# Side-chain recognition between a minibinder and a Thiomicrospira toxin

The target was a toxin from Thiomicrospira, or possibly one domain of it.

Target sequence: MKIELSPKAQEDLSYIWDYTYHQWGTMQAETYVRNIWHAIESLKSSYNSSQSIDFVRAGYRKIQTGSHVIFFKQASDTITVIRILHQQMDISRHLSTDL

Starting binder sequence: SGILMARIMNLIKRNMAALARHPELEDKFDDRILYLAEMIMDLEQIDADLASGDKKKVKKGKKNLKGLKKNIKAMEKATKEEEKQLKAIDKANQ

This is the structural model for those sequences.
Amino acid sequence: MKIELSPKAQEDLSYIWDYTYHQWGTMQAETYVRNIWHAIESLKSSYNSSQSIDFVRAGYRKIQTGSHVIFFKQASDTITVIRILHQQMDISRHLSTDL
Amino acid sequence: SGILMARIMNLIKRNMAALARHPELEDKFDDRILYLAEMIMDLEQIDADLASGDKKKVKKGKKNLKGLKKNIKAMEKATKEEEKQLKAIDKANQ
Repeated sequence: MKIELSPKAQEDLSYIWDYTYHQWGTMQAETYVRNIWHAIESLKSSYNSSQSIDFVRAGYRKIQTGSHVIFFKQASDTITVIRILHQQMDISRHLSTDL
Repeated sequence: SGILMARIMNLIKRNMAALARHPELEDKFDDRILYLAEMIMDLEQIDADLASGDKKKVKKGKKNLKGLKKNIKAMEKATKEEEKQLKAIDKANQ
């Protein structure tokens, strides 16, 4: 069982680091991101205990850690982390109507 | 609450329908669908906070409810505009 982060999930994690660092400093950022990483690593052994969101997107699952939700899917022997989103996030800056 | 959940579920259905008709836009609709899934979780947490009887949690729930309503409205606006653009594209391809 392998773990991969999508490009967007990697950007999410970098943003979480930067935001937490600027709000609360290096120690808080390190601890928080380490906890996120530990939750992701736990999927190797606890994938089937995660919550399905098939009603929204078939094959996708989620877990919560801290104030974030980790969205992921499995294909073959690989778990791909799709996004790491903040609870209660303001989505206005993330919406584009350009097709 | 039930009204807000109904709005979120309606947005999911509309965006899934757009994706089904236009699978080439999967990357765009993937993000949007995950934002909508997050809003369901946000509403569930808000409802729990408002019902908690804890003054700090109720205050937090009220603030977050305002944010969720703003998010729903922003998503409704984006979905409506995209539906307009997709109808124009579909018409041009006929």

All structures and outcomes here are computed predictions, with no binding measurements to support them.

## Helix 1 and the target backbone

In the first round, p.Met16Gln was expected to help, and it was carried forward. Met16, on the binder's first helix, had only grazed target Val56, whereas glutamine hydrogen-bonded to the backbone of target Phe55 and Val56. Binder Met9 also settled against Phe55. An amide can pair with a loop's free backbone groups as methionine cannot, which probably explained the gain.

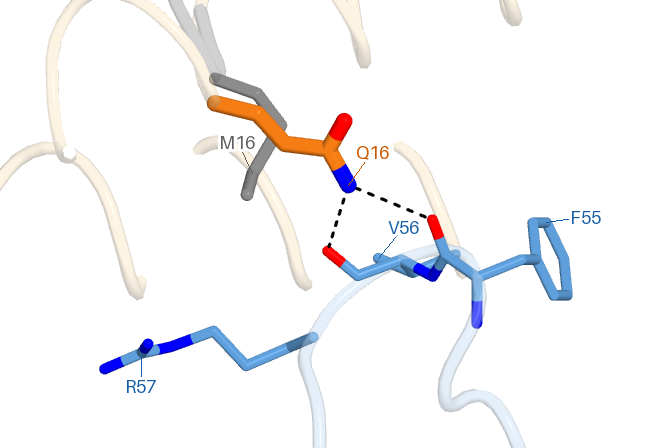
The p.Met16Gln edit beside target Phe55, Val56 and Arg57, with the old side chain gray, the new one orange and target residues blue. Throughout, dashed lines are the polar contacts of just the one model drawn; the discussion ignores those that don't recur across predictions.

## Nonpolar and charged surfaces along helix 2

The edit p.Tyr35Glu was expected to hurt greatly and was dropped. Binder Tyr35 had rested against target Leu85, Ile91, His94 and Leu95; with glutamate, the complex could not be modelled reliably. A plausible cause was the cost of taking a carboxylate out of water into this largely nonpolar patch.

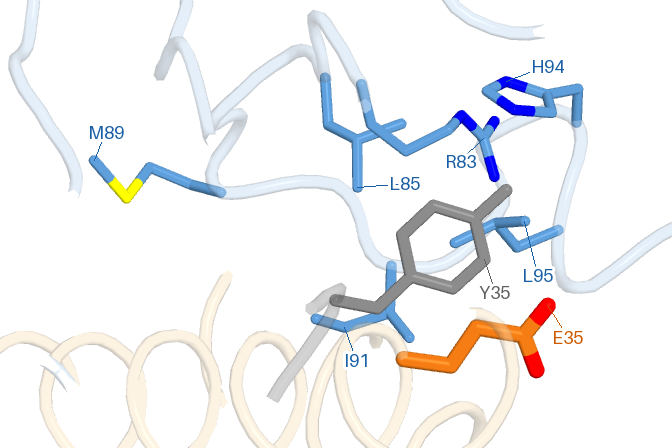
The p.Tyr35Glu edit with target Leu85, Ile91, His94 and Leu95.

Next, p.Asp27Gln was expected to hurt severely, so aspartate stayed. Binder Asp27 had made only glancing contact with target Lys8, and the variant gave no trustworthy binding arrangement. Lost charge attraction may have mattered, but so faint a contact did not explain so large an effect.

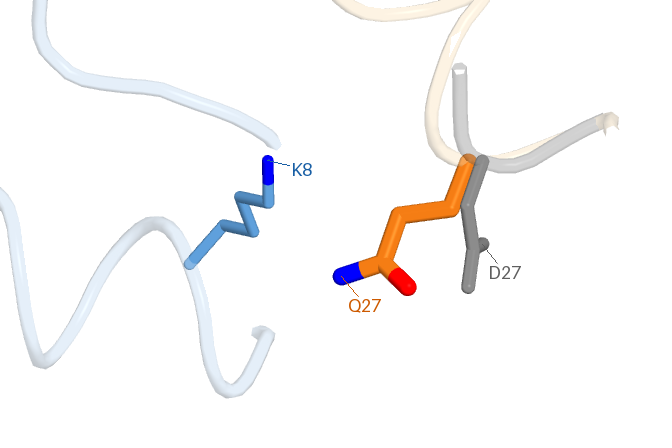
The p.Asp27Gln edit near target Lys8.

With p.Tyr35Gln, little change was expected, and tyrosine remained. Glutamine merely brushed target Leu85 and Leu95, and binder Met75 left target Ile91, while binder Lys70, Ala78 and Glu82 gained contact with target Ser92, Leu95 and Leu99, respectively. Since a neutral side chain of glutamate's size was tolerated, the earlier penalty probably came from charge more than from losing the ring.

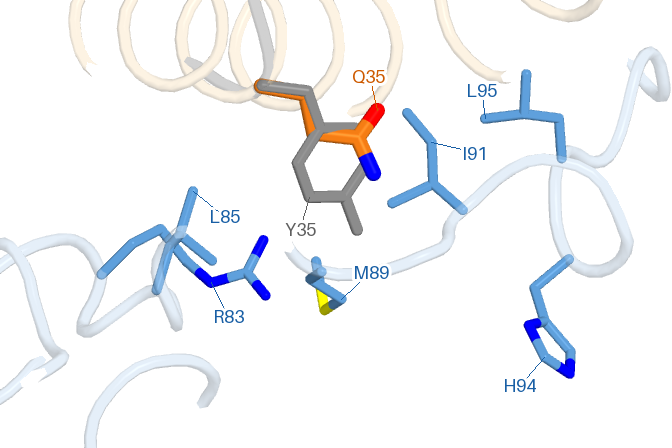
The p.Tyr35Gln edit among target Leu85, Ile91, His94 and Leu95.

## The target's C-terminal loop

On helix 3, p.Lys70His was expected neither to help nor to hurt and was not kept. A salt bridge to target Asp90 gave way to light contact with Asp90 and Ser92. The bridge apparently contributed little, as is common where water competes for both charges.

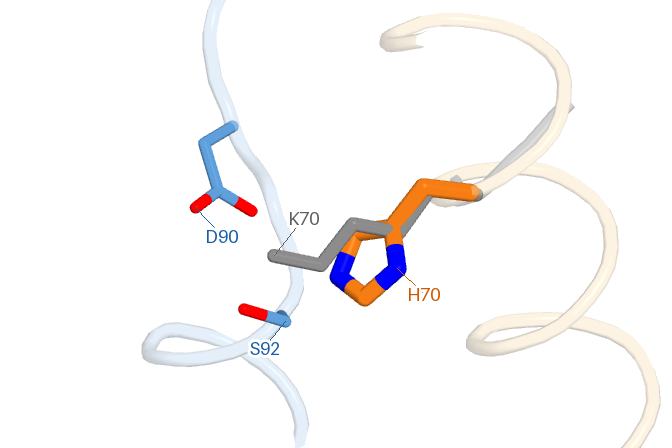
The p.Lys70His edit beside target Asp90 and Ser92.

The expected effect of p.Arg32Gly was negligible, leaving the best design so far in place. From helix 2, arginine had lain against target Leu95 and hydrogen-bonded to the backbone of Ser96; glycine held no lasting contact. A new hydrogen bond from binder Gln85 to the backbone of target Leu99 may have compensated.

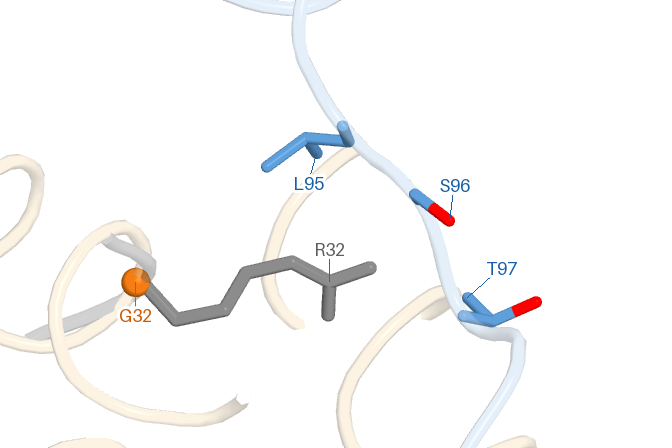
The p.Arg32Gly edit with target Leu95, Ser96 and Thr97.

## Around target Phe71 and Arg57

In the seventh round, p.Glu38Val was expected to help greatly, and it joined Gln16 in the best design so far. Glutamate, midway along helix 2, had touched target Phe71 and Leu85 while hydrogen-bonding to the backbone of Gln88. Valine gave up that bond but kept the nonpolar contacts. Elsewhere, binder Met41 reached target Gln87 and binder Ala78 met target Leu95, while binder Leu34 lost target Ile82. Removing a charge from these hydrophobic strand residues was probably worth much more than the hydrogen bond.

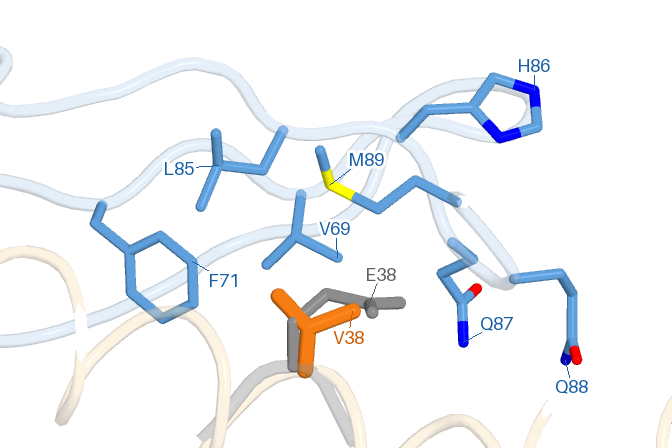
The p.Glu38Val edit with target Val69, Phe71, Leu85 and Gln88.

No appreciable change was expected from p.Asp30Asn, which was set aside. On helix 2, asparagine preserved the packing and hydrogen bond with target Tyr60 and replaced the salt bridge to target Arg57 with a hydrogen bond. Polar pairing seemed sufficient here without a full charge.

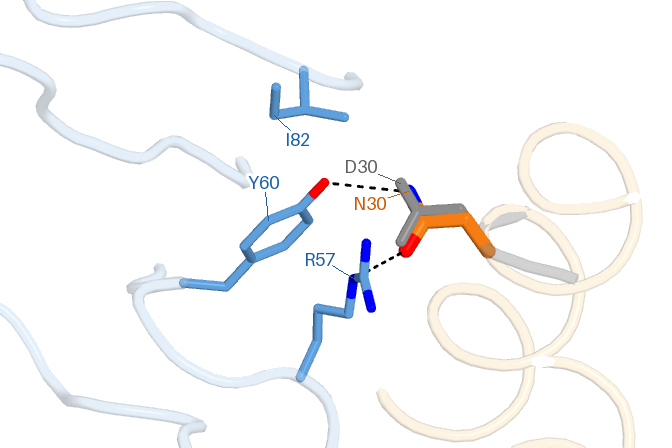
The p.Asp30Asn edit beside target Arg57 and Tyr60.

One helical turn along, p.Leu34Tyr was expected to hurt, and leucine was retained. Tyrosine kept leucine's contacts with target Tyr60, Phe71 and Arg83, reached Ile82 and hydrogen-bonded to Arg57. However, binder Asp30 lost its hydrogen bond to Tyr60, and binder Met39 and Glu82 parted from target Ile91 and Thr97, respectively. The larger ring may have crowded its site and shifted the binder, gaining local contacts at the expense of others.

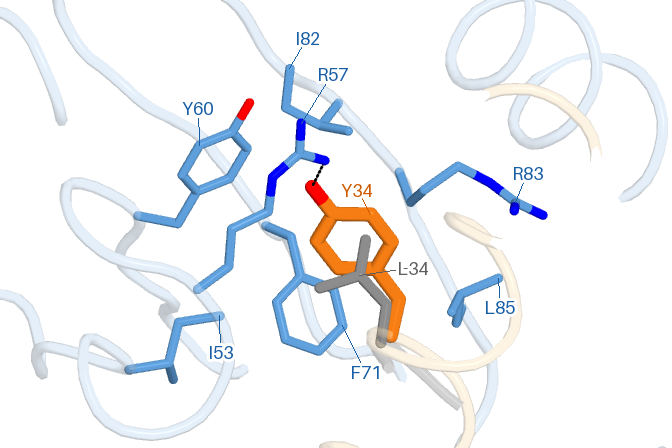
The p.Leu34Tyr edit among target Arg57, Tyr60, Phe71, Ile82 and Arg83.

On helix 1, p.Leu19Trp was expected to make little difference and was not adopted. Both side chains leaned on target Arg57, while binder Lys28 and Arg32 lost their packing against target Leu99 and Leu95, respectively. Tryptophan can stack with arginine, but its extra surface found no new partner here.

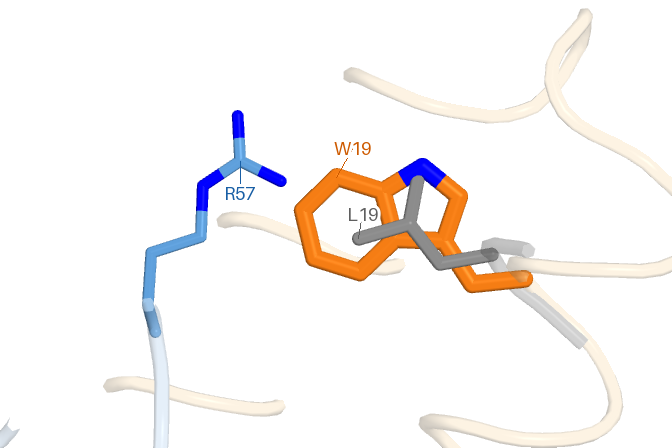
The p.Leu19Trp edit next to target Arg57.

## Helix 3 beside target Thr97

The edit p.Glu82Ser was expected to be roughly neutral, so glutamate stayed. It had packed against target Thr97, whereas the shorter serine only skimmed Thr97 and Leu99. Binder Gln85 gained a hydrogen bond to the backbone of target Leu99, and binder Arg32 slipped off target Leu95. This edge appeared able to trade contacts at little cost.

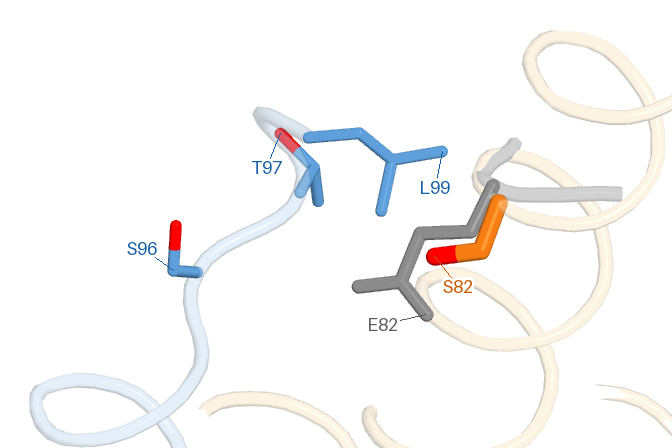
The p.Glu82Ser edit with target Ser96, Thr97 and Leu99.

## The hydrophobic side chains of helix 2

For p.Tyr35Phe, the expected result matched the best design so far, which kept tyrosine. Phenylalanine covered the same target residues, Leu85, Ile91, His94 and Leu95, suggesting that the hydroxyl added little.

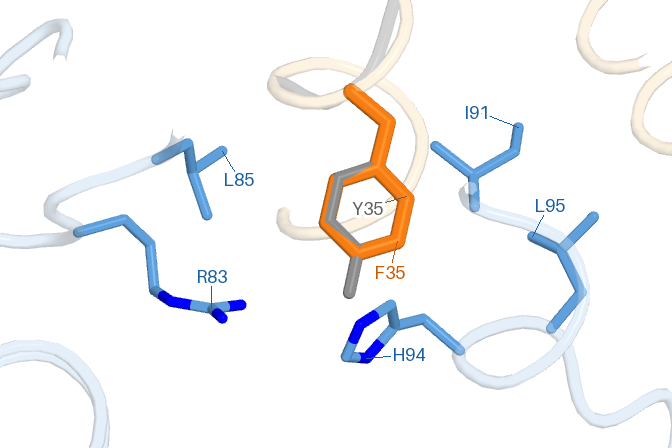
The p.Tyr35Phe edit with target Leu85, Ile91, His94 and Leu95.

The following edit, p.Ile33Leu, was expected to help and was carried forward with Gln16 and Val38. Both isomers rested on target Val56, so the contacts did not explain the gain. Leucine generally suits a helix better than the β-branched isoleucine, and it may have steadied helix 2 or fitted Val56 more comfortably.

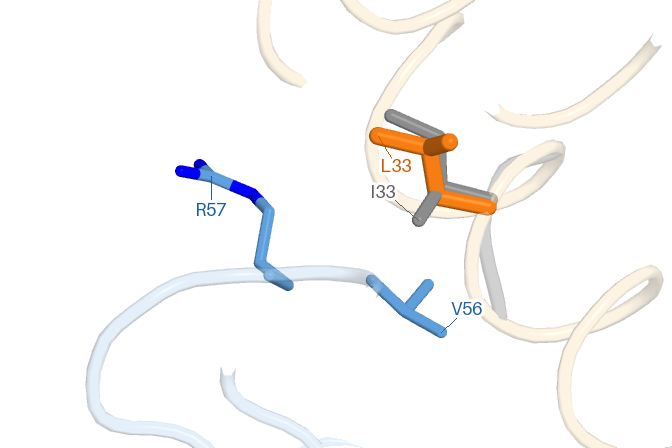
The p.Ile33Leu edit beside target Val56 and Arg57.

Tried with Leu33 in place, p.Tyr35Phe was again expected to change little and was not retained. Either ring lay against target Leu85, Ile91, His94 and Leu95, so the hydroxyl seemed dispensable in this background too.

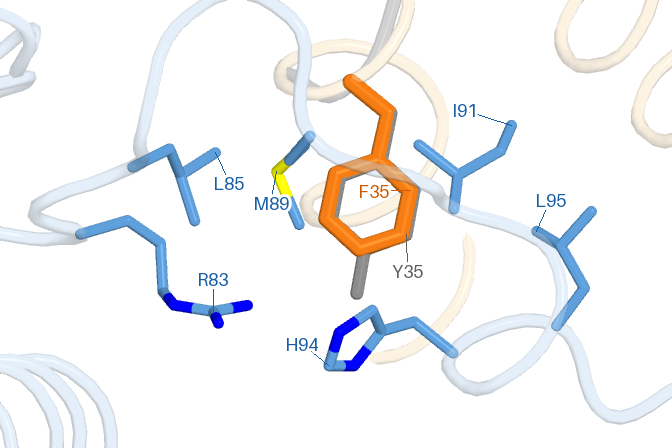
The p.Tyr35Phe edit among target Leu85, Met89, Ile91, His94 and Leu95.

## Polar contacts from target Gln87 to Thr97

On helix 2, p.Asp42Gln was expected neither to help nor to hurt, and aspartate remained. Aspartate had hydrogen-bonded to target Gln87 and Gln88, including the latter's backbone; glutamine bonded instead to the backbone of Gln87 and Met89. Binder Tyr35 and Val38 gained contact with Met89, and Val38 with Gln87. Meanwhile, binder Asn64 left Gln88, and binder Asn71 lost its bonds to the backbone of target Met89 and Ile91. Gains and losses apparently cancelled.

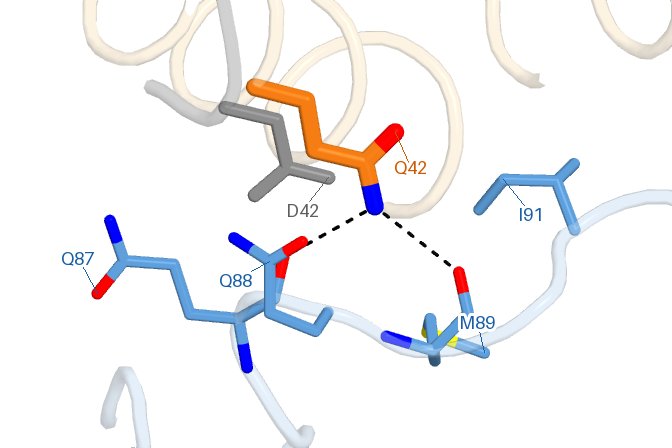
The p.Asp42Gln edit with target Gln87, Gln88, Met89 and Ile91.

Little effect was expected of p.Asn64Gln, on helix 3, and it was left out. Either amide sat against target Gln88, and an added contact between binder Tyr35 and target Met89 brought no evident benefit.

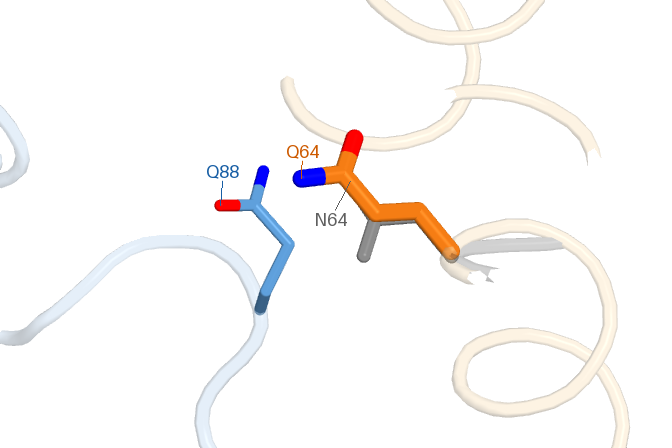
The p.Asn64Gln edit next to target Gln88.

With p.Glu82Asn, the design was expected to fare about the same, so glutamate was kept. Packing against target Thr97 was exchanged for a hydrogen bond to its backbone. Like serine, asparagine suggested that this position needed neither length nor charge, even though binder Arg32 again lost target Leu95.

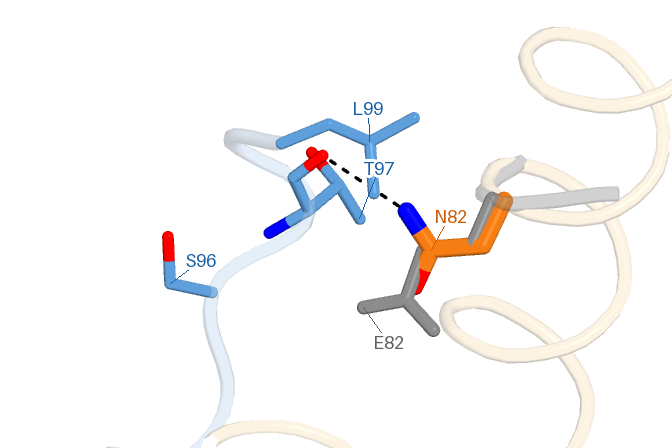
The p.Glu82Asn edit beside target Ser96, Thr97 and Leu99.

## The interface as a whole

The best design overall carried p.Met16Gln/p.Ile33Leu/p.Glu38Val. Together, these edits were expected to help greatly relative to the start, and the interface was modelled with confidence.

Final binder sequence: SGILMARIMNLIKRNQAALARHPELEDKFDDRLLYLAVMIMDLEQIDADLASGDKKKVKKGKKNLKGLKKNIKAMEKATKEEEKQLKAIDKANQ

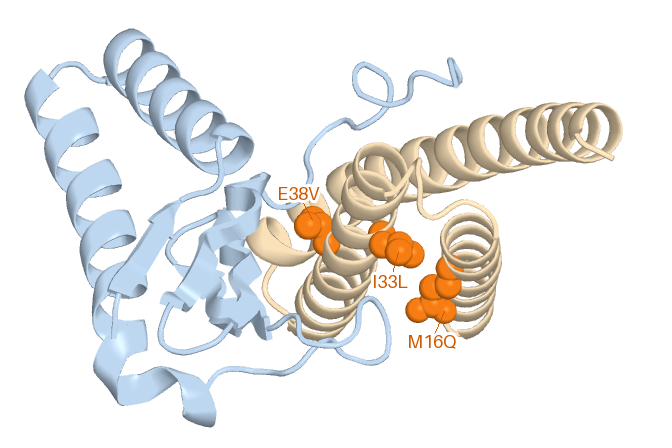
The final complex, with the target pale blue, the binder pale orange and the side chains of p.Met16Gln/p.Ile33Leu/p.Glu38Val as orange spheres.

The predictions favored an interface carried by nonpolar side chains on binder helix 2: leucine at 33 against target Val56, leucine at 34 against target Tyr60 and Phe71, and valine at 38 against target Phe71 and Leu85. Binder position 35 accepted uncharged tyrosine, phenylalanine or glutamine. Around this core, they favored glutamine at binder position 16, bonding to the target's loop backbone, and aspartate at 27, for reasons the contacts left unclear.

Binder positions 19, 30, 32, 42, 64, 70 and 82 tolerated the individual edits tried without benefiting. The predictions favored avoiding glutamate at 35 or 38, both facing target Leu85, as well as a bulky tyrosine at 34 and glutamine in place of Asp27.